Engineer: The target is a secretion system C-terminal sorting domain-containing protein from a Chitinophagaceae bacterium, possibly just one domain. Its site spans strands, loops and a helical stretch.

Target: MVDLDGTYSYSNIVLLKMLSDKSLLTVFPNPTADLLYVRWSGKLNGKNIQVSILDAAGKKSGTSTYPSDQAQLSVPVGHLSSGMYILQLVCGDQTEQIKFMKH

Starting minibinder, 86 residues: SELERRLRRLRQDRMDFIELIVQTARQHAYTSRELRAVEARPASPASDAEIRALRFELRVYERNRAALERLLRRVERQIAEVEAQQ

Analyst: Every structure and binding outcome here is computed; none is measured. Binder helix 1 lies against the target's M18, L19, M84 and I98 through M101, while helix 2 follows the target's T26 through P31. This design is the first running best.

Engineer: Would the L20F, E57S, E69G mutant bind more weakly than the running best, or more strongly?

Analyst: Far more weakly, by prediction, with no reliable placement. Binder L20 nestles among target M84, K99, F100 and M101, where phenylalanine may be too bulky. Serine cannot keep E57's salt bridge to target K22, and glycine may loosen helix 2. No swap is isolated.

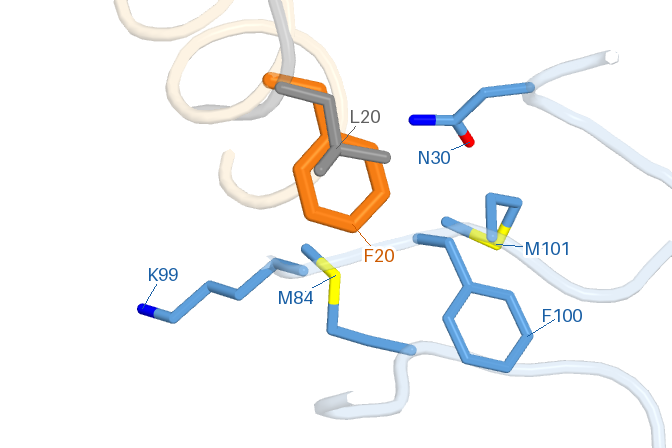
L20F overlaid on the earlier pose, old side chain gray and new orange, with target M84, K99, F100 and M101 in blue. These views use one predicted model apiece and draw its polar contacts as dashes; some don't hold up in repeat predictions, and the text doesn't count them.

Engineer: True or false: A29L with N64Y makes a weaker binder.

Analyst: True, predicted binding falls sharply, and no clear pose emerges. Binder A29 touches target L19, and N64 hydrogen-bonds to the target backbone at V27 and N30. Either larger replacement could crowd its site.

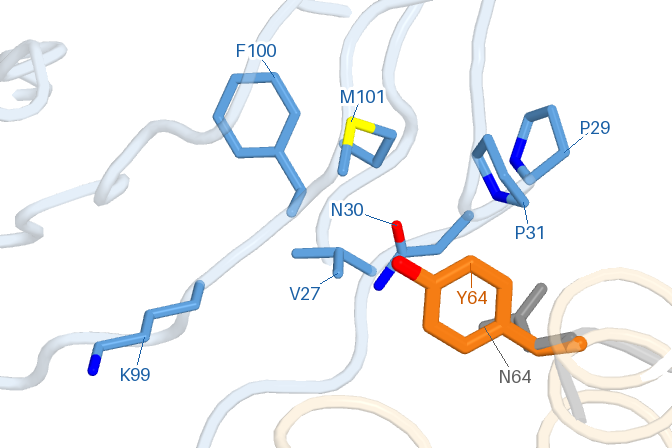
N64Y overlaid on the earlier pose, near target V27, N30 and P31.

Engineer: Does D16V with A29W compromise recognition of the target?

Analyst: Yes, severely, in the model, which cannot settle on a complex. Binder D16 rests against target M84, and valine removes its charge. Tryptophan may be too large beside target L19, but either swap could be responsible.

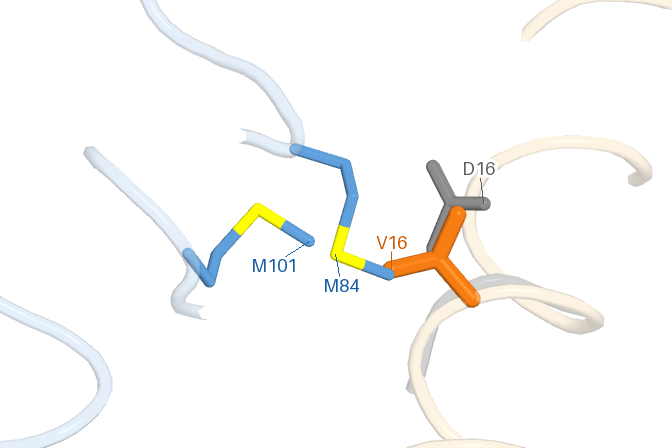
D16V overlaid on the earlier pose, near target M84 and M101.

Engineer: Say whether L68W raises binding.

Analyst: It doesn't; predicted binding drops steeply and the pose becomes uncertain. L68, on helix 2, leans on target P31. The much larger indole apparently isn't accommodated in these surroundings.

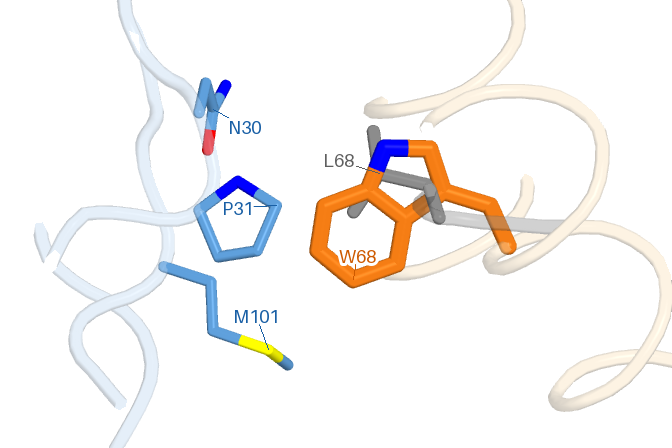
L68W with target N30, P31 and M101.

Engineer: Would Q23E with L68I bind more weakly or more strongly?

Analyst: Much more weakly, the model says. I68 keeps the contact with target P31, but E23 gives up Q23's contact with target I98 and K99, including a backbone hydrogen bond. Binder L20 also loses K99 and F100. Glutamate lacks glutamine's hydrogen-bond donor, a plausible cause.

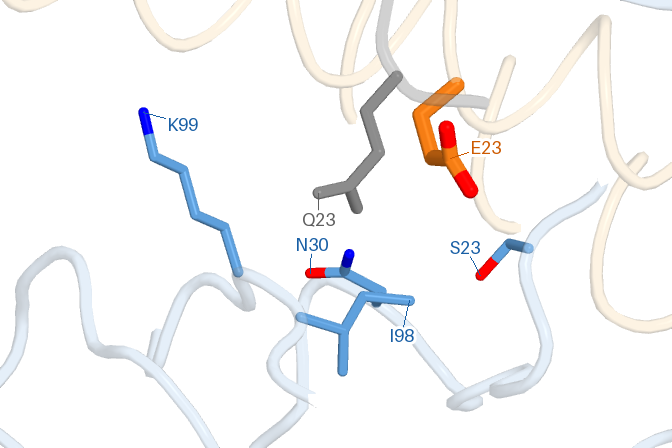
Q23E with target I98 and K99.

Engineer: True or false: Q23D, E34W and F56K together weaken binding.

Analyst: True, greatly, as predicted, leaving no dependable pose. Aspartate is shorter than Q23 and also lacks its donor. Lysine replaces a ring lying against target F28 and R39, and may repel that arginine. Binder E34 only grazes target K22, though its swap could contribute.

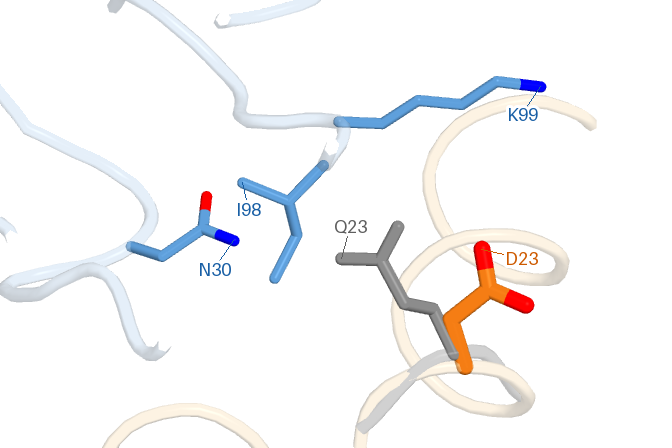
Q23D overlaid on the earlier pose, near target I98 and K99.

Engineer: Does L20R with E69D compromise recognition?

Analyst: Yes, predicted recognition suffers badly, and placement is unresolved. Binder E69 has no lasting partner, so suspicion falls on arginine bringing bulk and positive charge into a greasy patch beside target K99.

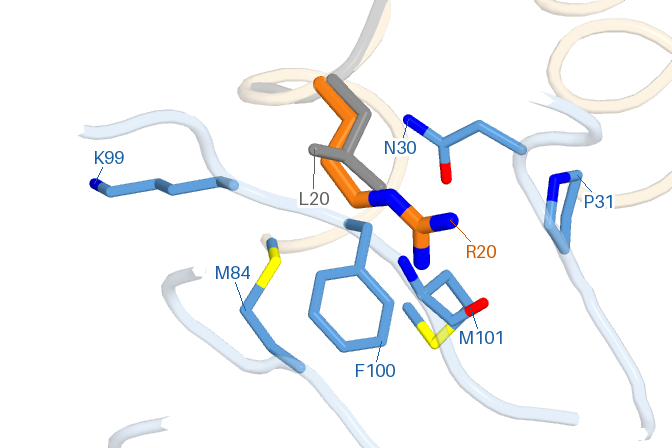
L20R overlaid on the earlier pose, near target M84, K99 and M101.

Engineer: Say whether R33E with E69P raises binding.

Analyst: It doesn't; computed binding is far lower, without a trustworthy pose. Binder R33 only brushes target L19. Proline may disrupt helix 2, though the charge reversal could matter too.

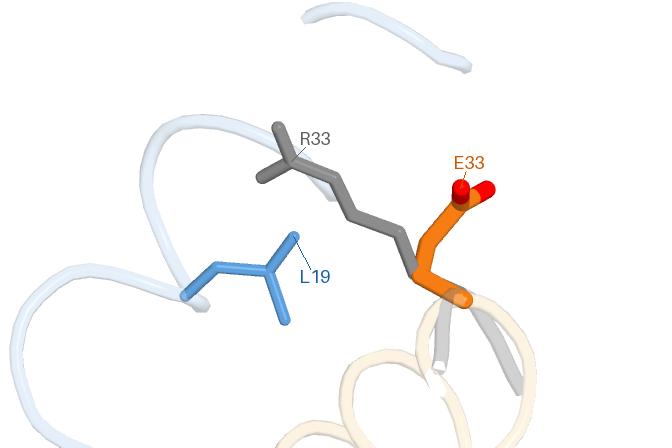
R33E overlaid on the earlier pose, near target L19.

Engineer: Would R65L bind more weakly or more strongly?

Analyst: More strongly, by prediction, so it becomes the running best. Neither side chain at this helix 2 position holds a steady contact with the target, so the contacts don't explain the gain.

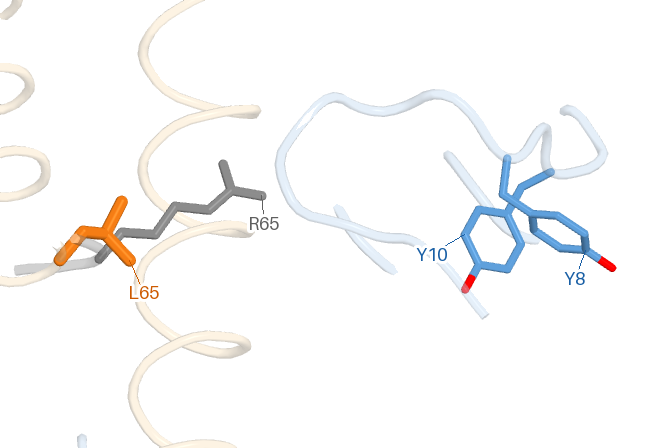
R65L with target Y8 and Y10.

Engineer: True or false: adding N64S, L68W and E69K makes a weaker binder.

Analyst: False, it is predicted to be stronger, and all three carry forward. S64 keeps the hydrogen bond to target N30's backbone, W68 spreads from target P31 onto N30 and M101, and K69 stays unengaged. The binder shifts: its D16 gains a salt bridge to K99, its Q27 meets T26, and its T31 hydrogen-bonds to R39, while helix 1 loses contacts with target F100 and M101. Since L68W alone fares badly, the smaller serine may make room for it, though L65 and K69 also differ.

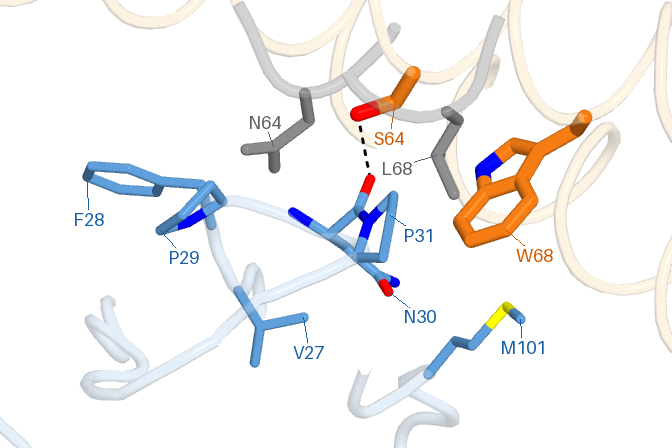
N64S and L68W with target V27, N30, P31 and M101.

Engineer: Do I18L, E57P and K69E compromise recognition?

Analyst: Yes, the model ranks it lower. Binder E57 now forms a salt bridge with target R39; proline keeps only the F28 contact and may strain the helix. Binder T31 loses R39 too. New contacts, binder L18 with target Y8 and binder F56 with F28, apparently don't compensate.

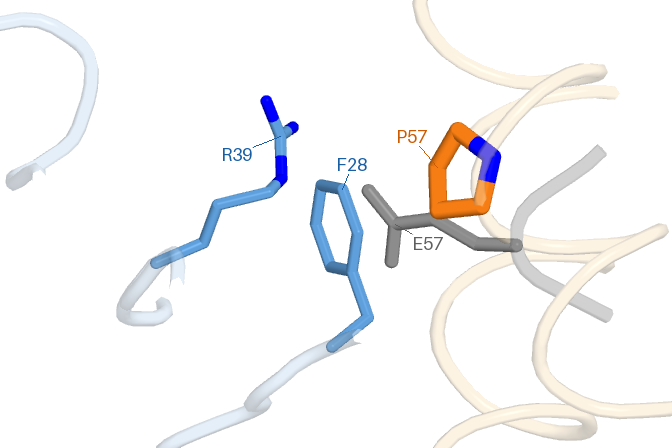
E57P with target F28 and R39.

Engineer: Say whether A25G with K69R raises binding.

Analyst: It doesn't; predicted binding is about flat, and the running best stands. Neither position steadily touches the target. The pose moves and binder T31 loses its hydrogen bond to target R39, suggesting that bond is dispensable.

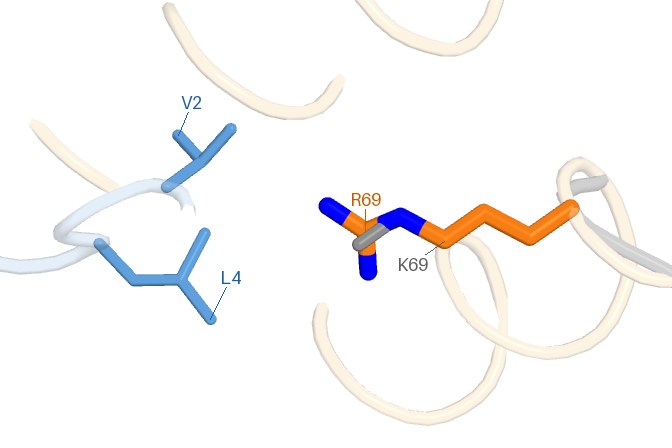
K69R near target V2 and L4, with the old binder overlaid on the new pose.

Engineer: Would the E19P, I21M, R26I mutant bind more weakly or more strongly?

Analyst: More weakly, in the model. Proline removes E19's salt bridge to target K99 and may distort helix 1, where D16's bridge also goes. I26 abandons target M18 and just skims L19. M21 reaches target V2, seemingly too little in return.

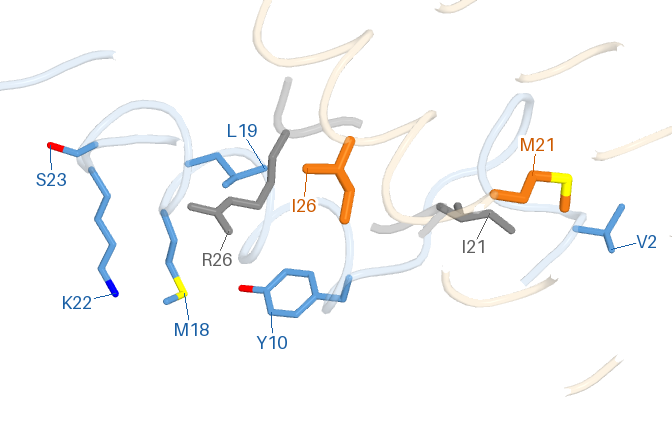
R26I and I21M with target V2, M18 and L19.

Engineer: True or false: L20N makes a weaker binder.

Analyst: True, by prediction. Asparagine hydrogen-bonds to target N30 but surrenders leucine's fit against M84 and K99. Helix 2 gains some contacts, while binder Q23 loses packing against K99 and E57 against R39. Nonpolar cover seems worth more here than the polar bond.

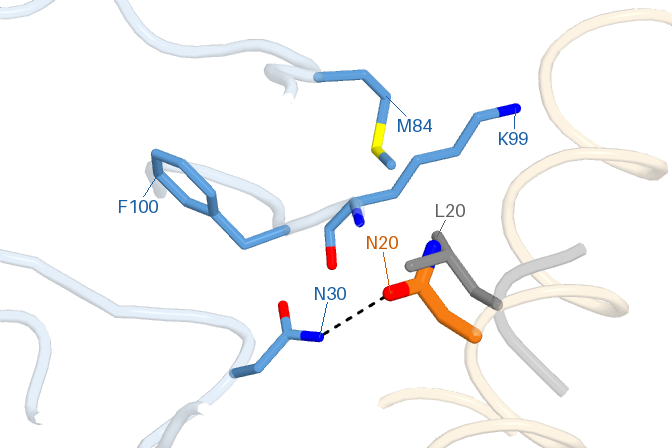
L20N with target N30, M84 and K99.

Engineer: Do D16E, E19K and E57Q compromise recognition?

Analyst: Yes, the predicted loss is large, with no convincing pose. All three original acids form salt bridges, D16 and E19 with target K99, E57 with target R39. The swaps lengthen, reverse and neutralize them respectively, probably spoiling the charge match.

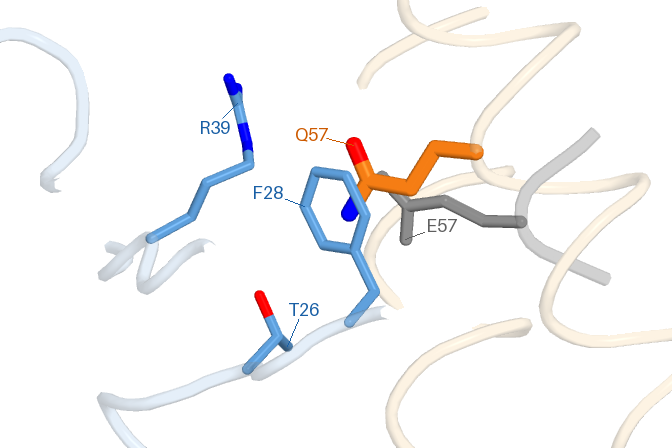
E57Q with target T26, F28 and R39.

Engineer: Say whether E19K, E57L and K69D raise binding.

Analyst: They don't; expected binding plunges, and placement is again unclear. Binder D16 is intact this time, which suggests that losing the other acids facing target K99 and R39 is costly, though K69D isn't excluded.

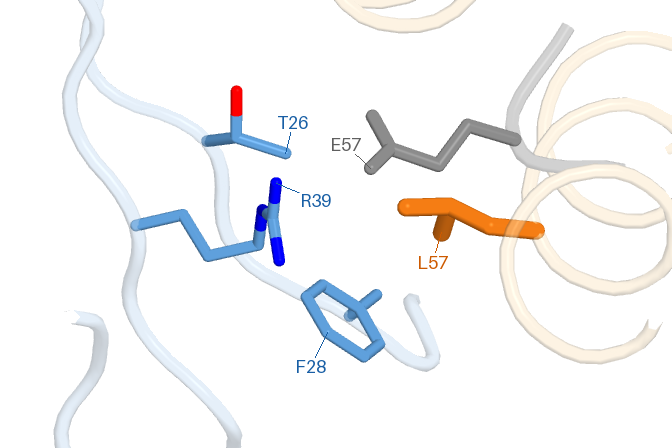
E57L with target T26, F28 and R39.

Engineer: Would D16R with A25R bind more weakly or more strongly?

Analyst: Far more weakly, as modelled, with no settled arrangement. Binder A25 has no regular partner, whereas R16 puts a positive charge where aspartate pairs with target K99. Repulsion is a likely contributor.

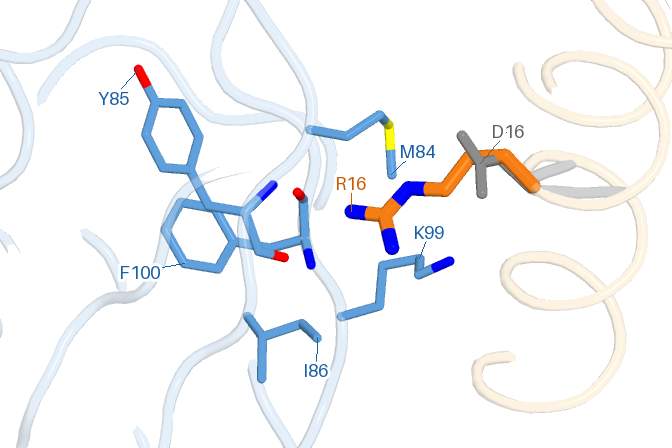
D16R overlaid on the earlier pose, near target M84 and K99.

Engineer: True or false: F17L weakens binding.

Analyst: True, and the predicted drop is large. F17, on helix 1, now only brushes target M101, and leucine makes no lasting contact. So small a change in contacts doesn't explain the loss.

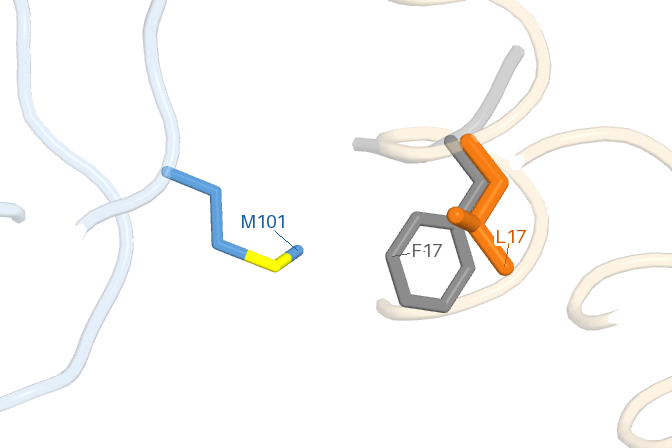
F17L with target M101.

Engineer: Does Q27A with V60I compromise recognition?

Analyst: No, predicted recognition improves, and both swaps stay. A27 lightly touches target L24 and T26, where glutamine pressed against T26. The larger I60 keeps target P29 and adds F28. The binder resettles, its R26 forming a salt bridge with target D21 and its Y30 meeting D21 and K22. Trimming one side chain while extending the other may improve the fit, but neither is tested alone.

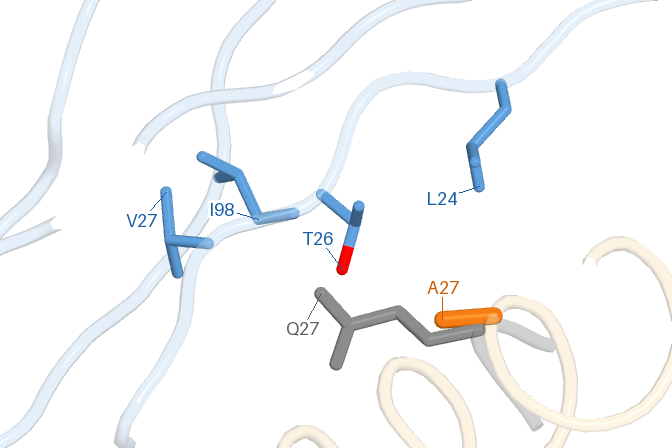
Q27A with target L24 and T26.

Engineer: Which design is best overall?

Analyst: That mutant, carrying Q27A, V60I, N64S, R65L, L68W and E69K. It is predicted to bind far better than the start, with a confidently modelled interface.

Final sequence: SELERRLRRLRQDRMDFIELIVQTARAHAYTSRELRAVEARPASPASDAEIRALRFELRIYERSLAAWKRLLRRVERQIAEVEAQQ

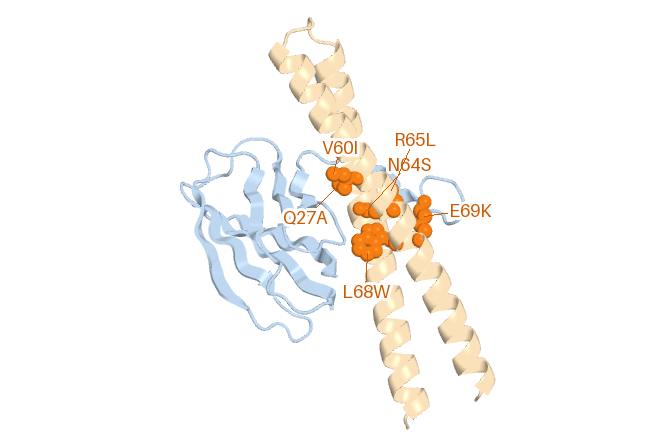
The final complex, target pale blue and binder pale orange, with side chains that differ from the start as orange spheres.

Engineer: What does this target want from a binder?

Analyst: The predictions favor acids facing its positive charges: binder D16 and E19 at target K99, and E34 and E57 at target R39. On helix 1 they favor leucine at 20 against target M84, glutamine at 23 for K99's backbone, and phenylalanine at 17, for unclear reasons. Binder R26 and Y30 engage the target around D21.

On helix 2 they favor nonpolar cover from I60 and W68 along target F28 through P31, with binder Y61 and S64 supplying hydrogen bonds. Both larger side chains help only in mutants that also shrink another, at 27 or 64. Leucine is preferred to arginine at 65.

They disfavor aromatic or polar replacements at 20. Mutants with positive charges at 16 or 19, acids at 23, bulk at 29 or prolines in the helices also fare poorly, although those swaps always come with others.